# Reading a Binding Site: A Nanobody on a Leptospira HEAT Repeat Protein

An exposed isoleucine sits in a loop of our target, a greasy spot beside helices that carry both charged and aromatic side chains. The target is a HEAT repeat protein from Leptospira, and the binder is a nanobody. Every structure and every binding outcome below is computed; nothing here has been measured.

Target: MNIKKTLLTLLLAAFTLPVTAQSIDPSIYSKIRSELATSRHKSKAEFKTSLERIVSDPIPYLKAVTEDSSVRIYVKEKAIALMEYYPTEESESALKSKIEDGSLHKSLRNLSVRSYSSAFYGKDPQKAEIFLGTFKNDKSIGKTVDSSLQEARYSTFKKKSLPSKEDFEKYRRNKLLEKNKLSYL

Starting nanobody: EVQLVESGGGLVQPGGSLRLSCAASGRPFSSYNSAWFRQAPGQEREFVAGITASGTFALYADSVRGRFTNSRDNSKNTLYLQMNSLRAEDTAVYYCAATTRSGIGYLTERRAYDYWGQGTLVTVSS

A model of the two together, with the target as the first chain:
Amino acid sequence: MNIKKTLLTLLLAAFTLPVTAQSIDPSIYSKIRSELATSRHKSKAEFKTSLERIVSDPIPYLKAVTEDSSVRIYVKEKAIALMEYYPTEESESALKSKIEDGSLHKSLRNLSVRSYSSAFYGKDPQKAEIFLGTFKNDKSIGKTVDSSLQEARYSTFKKKSLPSKEDFEKYRRNKLLEKNKLSYL
Amino acid sequence: EVQLVESGGGLVQPGGSLRLSCAASGRPFSSYNSAWFRQAPGQEREFVAGITASGTFALYADSVRGRFTNSRDNSKNTLYLQMNSLRAEDTAVYYCAATTRSGIGYLTERRAYDYWGQGTLVTVSS
């Protein structure tokens, strides 16, 4: 009996676990999809309230809407935008996956960048900077990455001491000048 | 095209369990949304459980939610239905079905499915 072969086989088998499907209630999914599709003038906050009357945790259903090829793109956009209200590991993973998908429609990718930044930058700015930074030169989302990071930095910095966006940009410019001054030494 | 063959049906007492399998051949199951339907005598074929091609989402009829689990193993090209806490009203011929239609809303719609197995009989009786 080859113990090393047996041990290696067991380790490889442990890494090939089957994918577990997320359970979706069809009647709840239909109500969520219809709510997103038929309401033309609701704010994100109003949608959050109405979806939470339908189901306590909308995230599985918002994900399902974004992956449903029969759903029109403006409905998927609403679903992605609403994920910013649910700063959970599930919504983070869903948004990162959409940002990473170079074949995804540009508007959905850009909304995913904005929702991710809004929901997760404040929780861990370094993690968000590293992740989004890998897309700064992406032809479809690079501008949105830059503007979303700039807005998130301002929001985080404002909570500390400086009262305005103009003051933050002045502070950031001065810090860059200090870095360049040190390089002259 | 895909060919589907169900297995695992049989006689079981109320409260018992069965596991149905659906083996796919011809084309990978990963290309299809798939579902289990069932038909009792004198009844129309009704949706039981569906699963997306990716295996990410599963949908259940109200009558089976919490008792039945739909899953797939794409490496074995097989769809499974684990049936627990069986009741007399679960007695039916169970069919595996597949579709190339990719919308999640189509998973519950019998008419969306182009490929069907021959069925496997499940009888729940004391």

Numbering runs straight along each chain as shown, not by an antibody scheme.

That isoleucine is target I24. In the starting model, binder F57, in CDR2, packs against it and against target K63, A64 and E67. Binder L59 adds contact with I24 and P26, while T56 and A58 pair backbone to backbone with the target loop at Q22. From CDR3, binder I104 reaches target Y29, A64 and D68, and binder S102 hydrogen-bonds to target S69. Each design below changes the best design so far.

## 1. S34A and F57I

The changes are S34A in CDR1 and F57I in CDR2. Mutant S34A, F57I; the predicted target binding is diminished. The start remains the best design so far. S34 has no steady target contact, whereas F57 covers I24, K63, A64 and E67. Isoleucine is smaller and not aromatic, so it probably covers less of that patch, but the new interface is not modelled reliably enough to check.

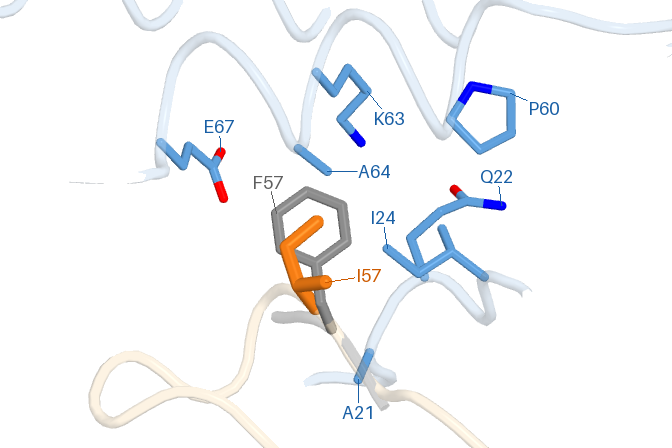
Close-up of F57I, with the old side chain in gray, the new one in orange and target residues including I24, K63, A64 and E67 in blue. The close-ups each come from a single predicted structure, whose polar contacts are dashed; the text counts only contacts that most of the models share.

## 2. I51V, I104L and Y106H

I51V trims a CDR2 side chain; I104L and Y106H both alter CDR3. Predicted binding of the target by this binder deteriorates after the three changes, and the start is kept. Before the changes, I51 packs on target A21, I104 on Y29, A64 and D68, and Y106 only grazes S70. The modelled contacts afterward are too uncertain to read, so we cannot say which change costs the most.

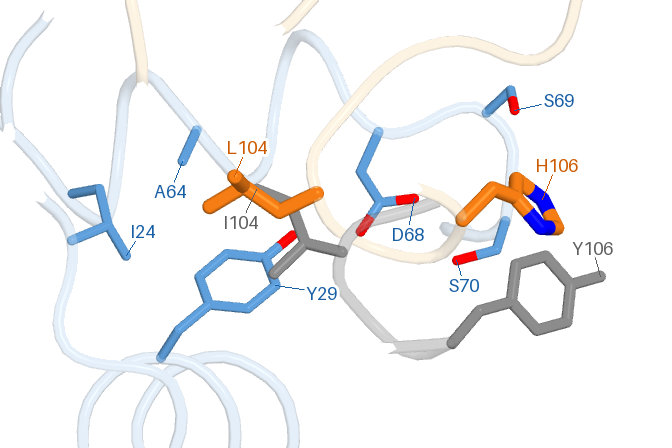
Close-up of I104L and Y106H near target residues Y29, A64, D68 and S70.

## 3. F57I, G105P and A112E

F57I returns, now with two CDR3 changes, G105P and A112E. Our calculations indicate that the trio disfavors complex formation with the target, so the start stays in place. G105 makes only light contact with target Y29, R33 and D68, and A112 makes none that lasts. F57 is again the residue with the most contact to lose, but the new pose is unclear and the three effects cannot be separated.

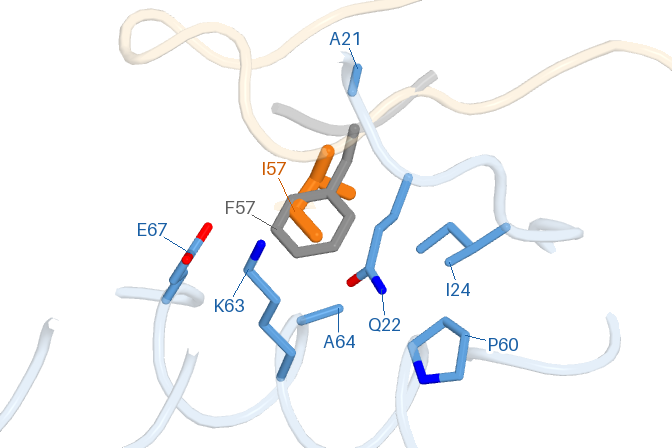
Close-up of F57I beside target residues I24, K63, A64 and E67.

## 4. F57Q and I104W

Here F57Q puts a polar amide in CDR2, and I104W puts a large aromatic ring in CDR3. Mutant F57Q, I104W; the predicted target binding is strongly diminished. The start is still the best design so far. Both original side chains pack on target A64, F57 also on I24 and I104 also on Y29. Glutamine is a poorer partner for greasy I24, which may be part of the loss; the model does not settle where either new side chain goes.

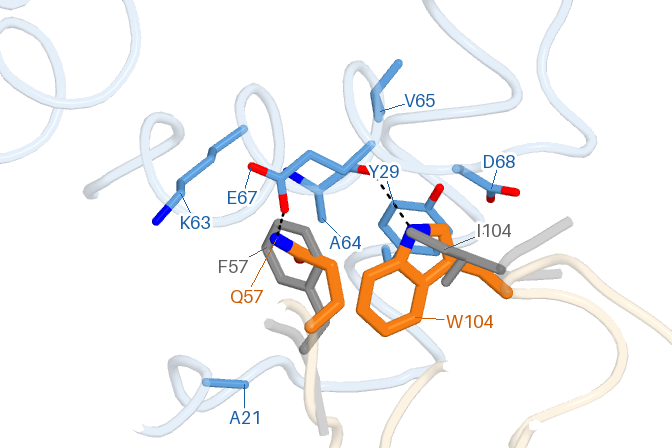
Close-up of F57Q and I104W around target residues Y29, K63, A64 and D68.

## 5. T56R and F57R

Two neighbors in CDR2 both become arginine: T56R and F57R. Predicted binding deteriorates greatly after this double change, and neither arginine is carried forward. T56 starts with a backbone pairing to target Q22, and F57 with its packing on I24, K63, A64 and E67. An arginine at 57 would bring positive charge close to the positive K63, a likely source of repulsion, though no dependable model of the new contacts exists.

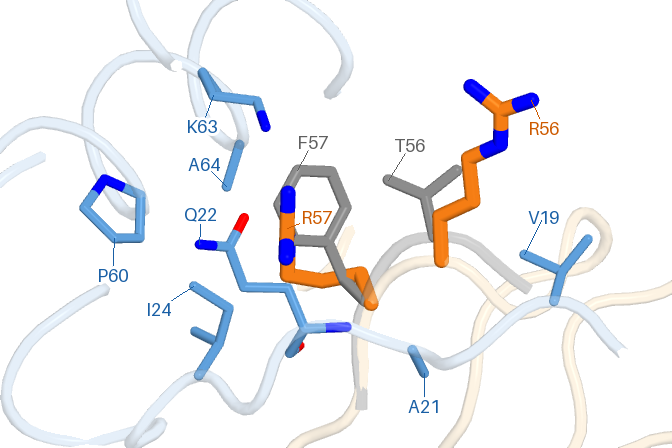
Close-up of T56R and F57R laid onto the earlier design's pose, with target residues Q22, I24, K63 and A64.

## 6. S102L and G105P

Both changes lie in CDR3: S102L swaps a small polar side chain for a greasy one, and G105P swaps glycine for proline. Our calculations indicate that the pair strongly favors complex formation with the target. Both changes are carried forward. The hydrogen bond from S102 to target S69 gives way to a light touch by L102, while P105 now packs on target R33, which G105 only brushed. The added surface at 105 may help, but the pair is tested together, and the contacts alone hardly explain so large a gain.

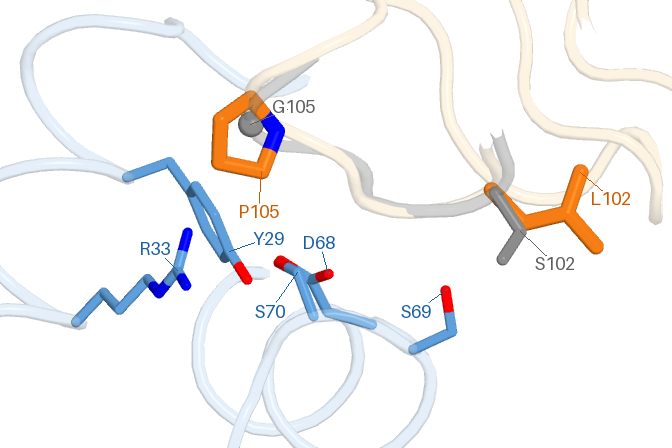
Close-up of S102L and G105P near target residues Y29, R33, D68 and S69.

## 7. F57I and A112E

F57I is tried on the new background, together with A112E. Mutant F57I, A112E; the predicted target binding is diminished, and F57 and A112 are retained. I57 still packs on target I24 and A64 but loses Q22, K63 and E67. Binder S54 and T56 gain hydrogen bonds to E67, while P105 lets go of R33 and R65 of D25. The narrower reach of isoleucine fits the loss; E112 touches nothing steadily, so its share is unknown.

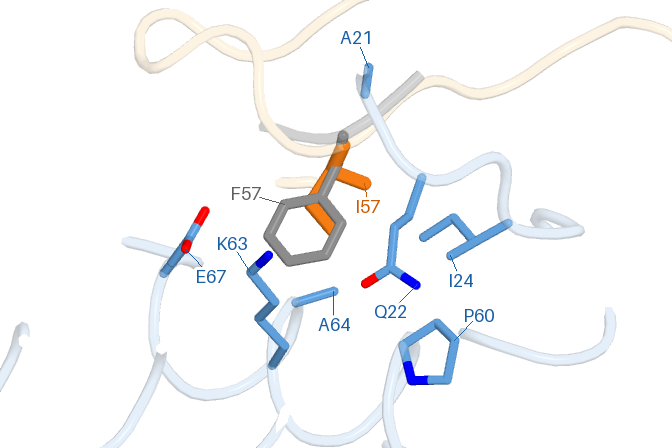
Close-up of F57I with target residues Q22, I24, K63, A64 and E67.

## 8. F57E, G103S and P105H

F57E places an acid in CDR2, while G103S and P105H alter CDR3. Predicted binding of the target deteriorates greatly after these changes, and the design from section 6 stays on top. Until now F57 packs on I24 and its neighbors, the G103 backbone hydrogen-bonds to target S69, and P105 packs on R33. A glutamate at 57 would sit near target E67, so like charges may repel; the replacement contacts are not modelled with any certainty.

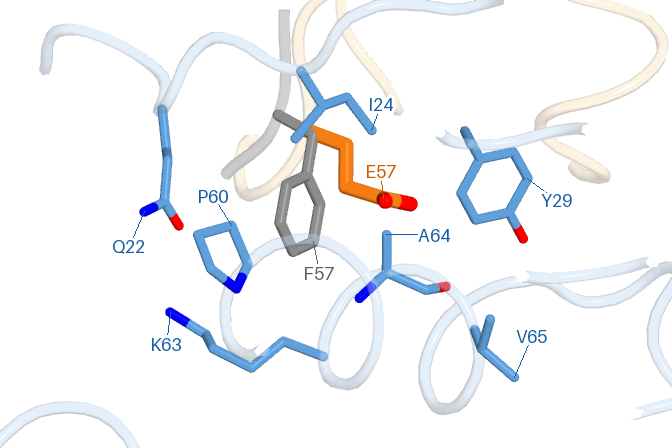
Close-up of F57E laid onto the earlier design's pose, with target residues I24, K63 and A64.

## 9. F57I, T100S and A112E

F57I and A112E appear again, joined by the mild CDR3 change T100S. Our calculations indicate that this set disfavors complex formation with the target. None of it is kept. As in section 7, I57 holds I24 and A64 only, and S54 and T56 pick up hydrogen bonds to E67. This time T108 loses its packing on target P26. Positions 100 and 112 have no steady contact before or after, so the contacts do not show what either contributes.

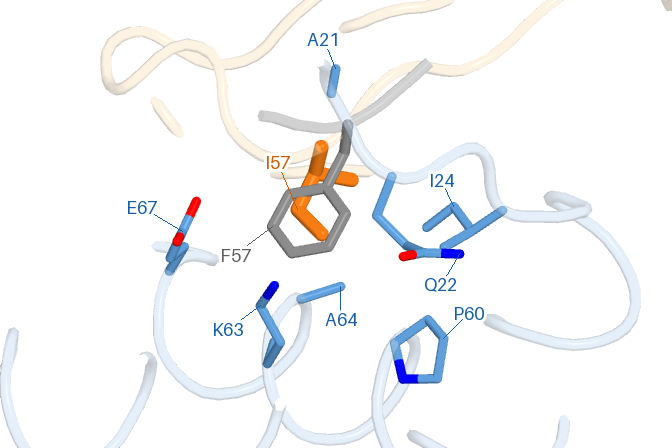
Close-up of F57I near target residues I24, K63, A64 and E67.

## 10. S31R, F57I and R101N

F57I now comes with S31R in CDR1 and R101N in CDR3. Mutant S31R, F57I, R101N; the predicted target binding is enhanced. All three changes are carried forward. I57 packs on target I24, P60 and A64, and binder T52, S54 and T56 all hydrogen-bond to E67. That polar cluster may repay the contact lost with the phenylalanine. R31 has no steady contact and N101 only skims S69, so their roles remain open.

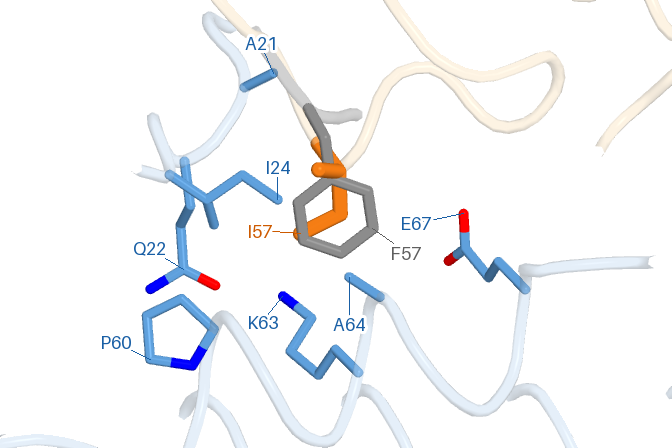
Close-up of F57I with target residues I24, P60, A64 and E67.

## 11. S54R and G103S

S54R puts a long, charged side chain in CDR2, and G103S adds a hydroxyl in CDR3. Predicted binding deteriorates after the two changes, and the design from section 10 is kept. S54 gives up its hydrogen bond to target E67; R54 instead bonds to target S97 and forms a salt bridge with target D101. S103 keeps the backbone hydrogen bond to S69. The new salt bridge apparently does not make up for what is lost, though the contacts do not show why.

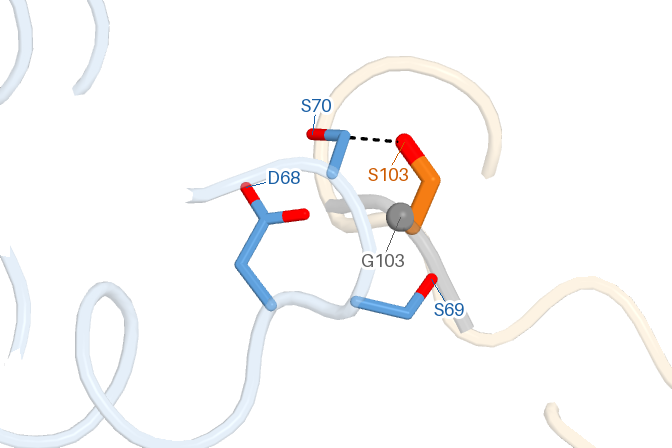
Close-up of G103S beside target residues D68, S69 and S70.

## 12. T52G, I104A and P105F

T52G and I104A cut side chains back, while P105F builds one up. Our calculations indicate that the trio strongly disfavors complex formation with the target, and all three are dropped. In the best design so far, T52 hydrogen-bonds to target E67, I104 packs on Y29 and D68, and P105 packs on R33. Alanine offers less surface to Y29 than isoleucine, a probable part of the cost, but the altered interface is poorly defined.

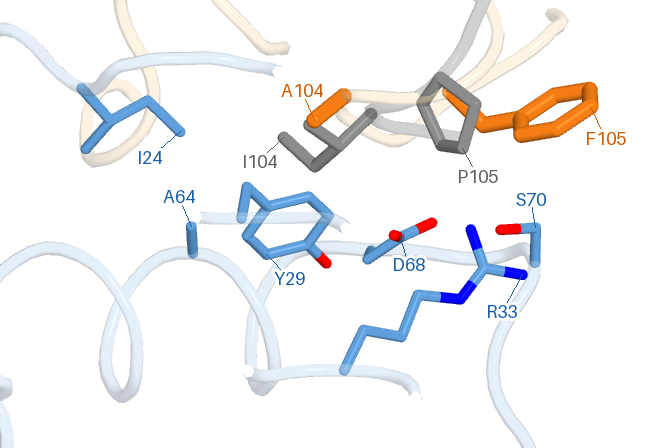
Close-up of I104A and P105F laid onto the earlier design's pose, with target residues Y29, R33 and D68.

## 13. T52S and I104L

Both changes are conservative: T52S keeps the hydroxyl, and I104L keeps a greasy side chain of the same size. Mutant T52S, I104L; the predicted target binding is strongly diminished, so T52 and I104 remain. S52 no longer hydrogen-bonds to target E67 and merely grazes it. L104 keeps Y29 and D68 and even gains A64. The lost bond points to position 52, but it seems too small a difference to explain the whole drop.

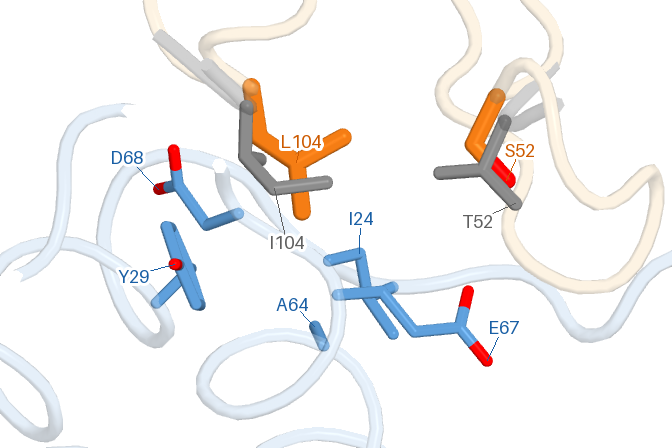
Close-up of T52S and I104L near target residues Y29, A64, E67 and D68.

## 14. L102K and P105G

L102K brings a positive charge to CDR3, and P105G restores the glycine of the start. Predicted binding deteriorates greatly after this pair, and L102 and P105 stay. K102 still contacts target S69, but G105 no longer packs on R33, as expected of a residue with no side chain. Elsewhere, T52 and S54 lose their hydrogen bonds to E67, and G103 loses its own to S69. New packing by I104 on A64 and T108 on P26 does not offset this.

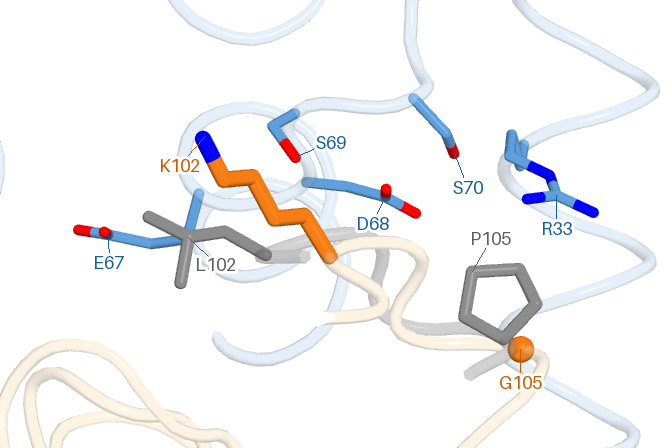
Close-up of L102K and P105G near target residues R33, D68 and S69.

## 15. L102M and G103Y

L102M keeps a greasy side chain, and G103Y adds a bulky aromatic one next to it. Our calculations indicate that the pair strongly disfavors complex formation with the target, and neither is adopted. L102 and G103 both hydrogen-bond to target S69 through their backbones beforehand. A tyrosine may simply be too large for this spot, but the model gives no firm picture of it.

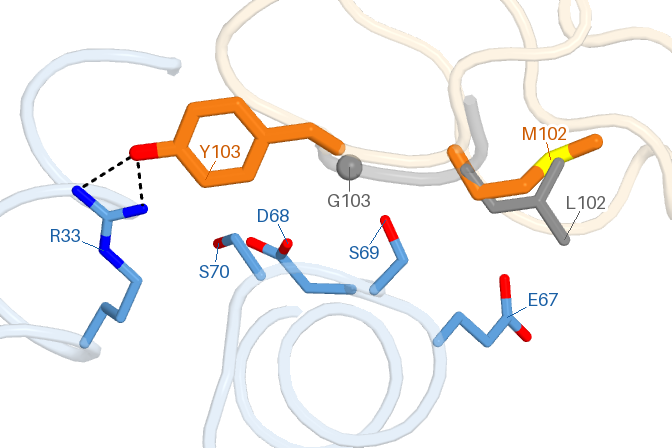
Close-up of L102M and G103Y beside target residues D68, S69 and S70.

## The final design

The overall best is the design from section 10, which carries S31R, F57I, R101N, S102L and G105P. Its predicted binding is far better than the start's, and its modelled interface earns moderate confidence.

Final nanobody: EVQLVESGGGLVQPGGSLRLSCAASGRPFSRYNSAWFRQAPGQEREFVAGITASGTIALYADSVRGRFTNSRDNSKNTLYLQMNSLRAEDTAVYYCAATTNLGIPYLTERRAYDYWGQGTLVTVSS

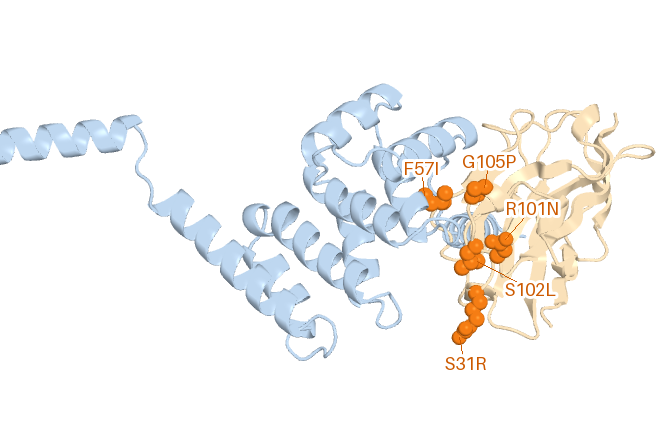
The whole final complex, with the target in pale blue, the binder in pale orange and the side chains that differ from the start as orange spheres.

## What this target wants from a binder

At binder position 57, the predictions favor a greasy side chain against target I24 and A64. Phenylalanine and isoleucine each appear in a leading design, yet F57I succeeds only in the company of S31R and R101N. Glutamine, arginine and glutamate all coincide with large losses, always alongside other changes.

Around target E67, small hydroxyl side chains at 52, 54 and 56 suit the acid. Threonine looks best at 52, and arginine at 54 or 56 is best avoided.

In CDR3, isoleucine at 104 holds Y29 and D68; leucine, tryptophan and alanine all accompany losses. Leucine at 102 and proline at 105 do well together, the proline resting on R33, while glycine, histidine and phenylalanine at 105 fare badly in their combinations. Glycine at 103 is the safe choice beside S69. Glutamate at 112 never appears in an improved design, but it is always paired with F57I, so its own effect is unresolved.

In short, the predictions favor a greasy contact at I24, hydroxyls facing E67 and a compact CDR3 along Y29, R33 and S69.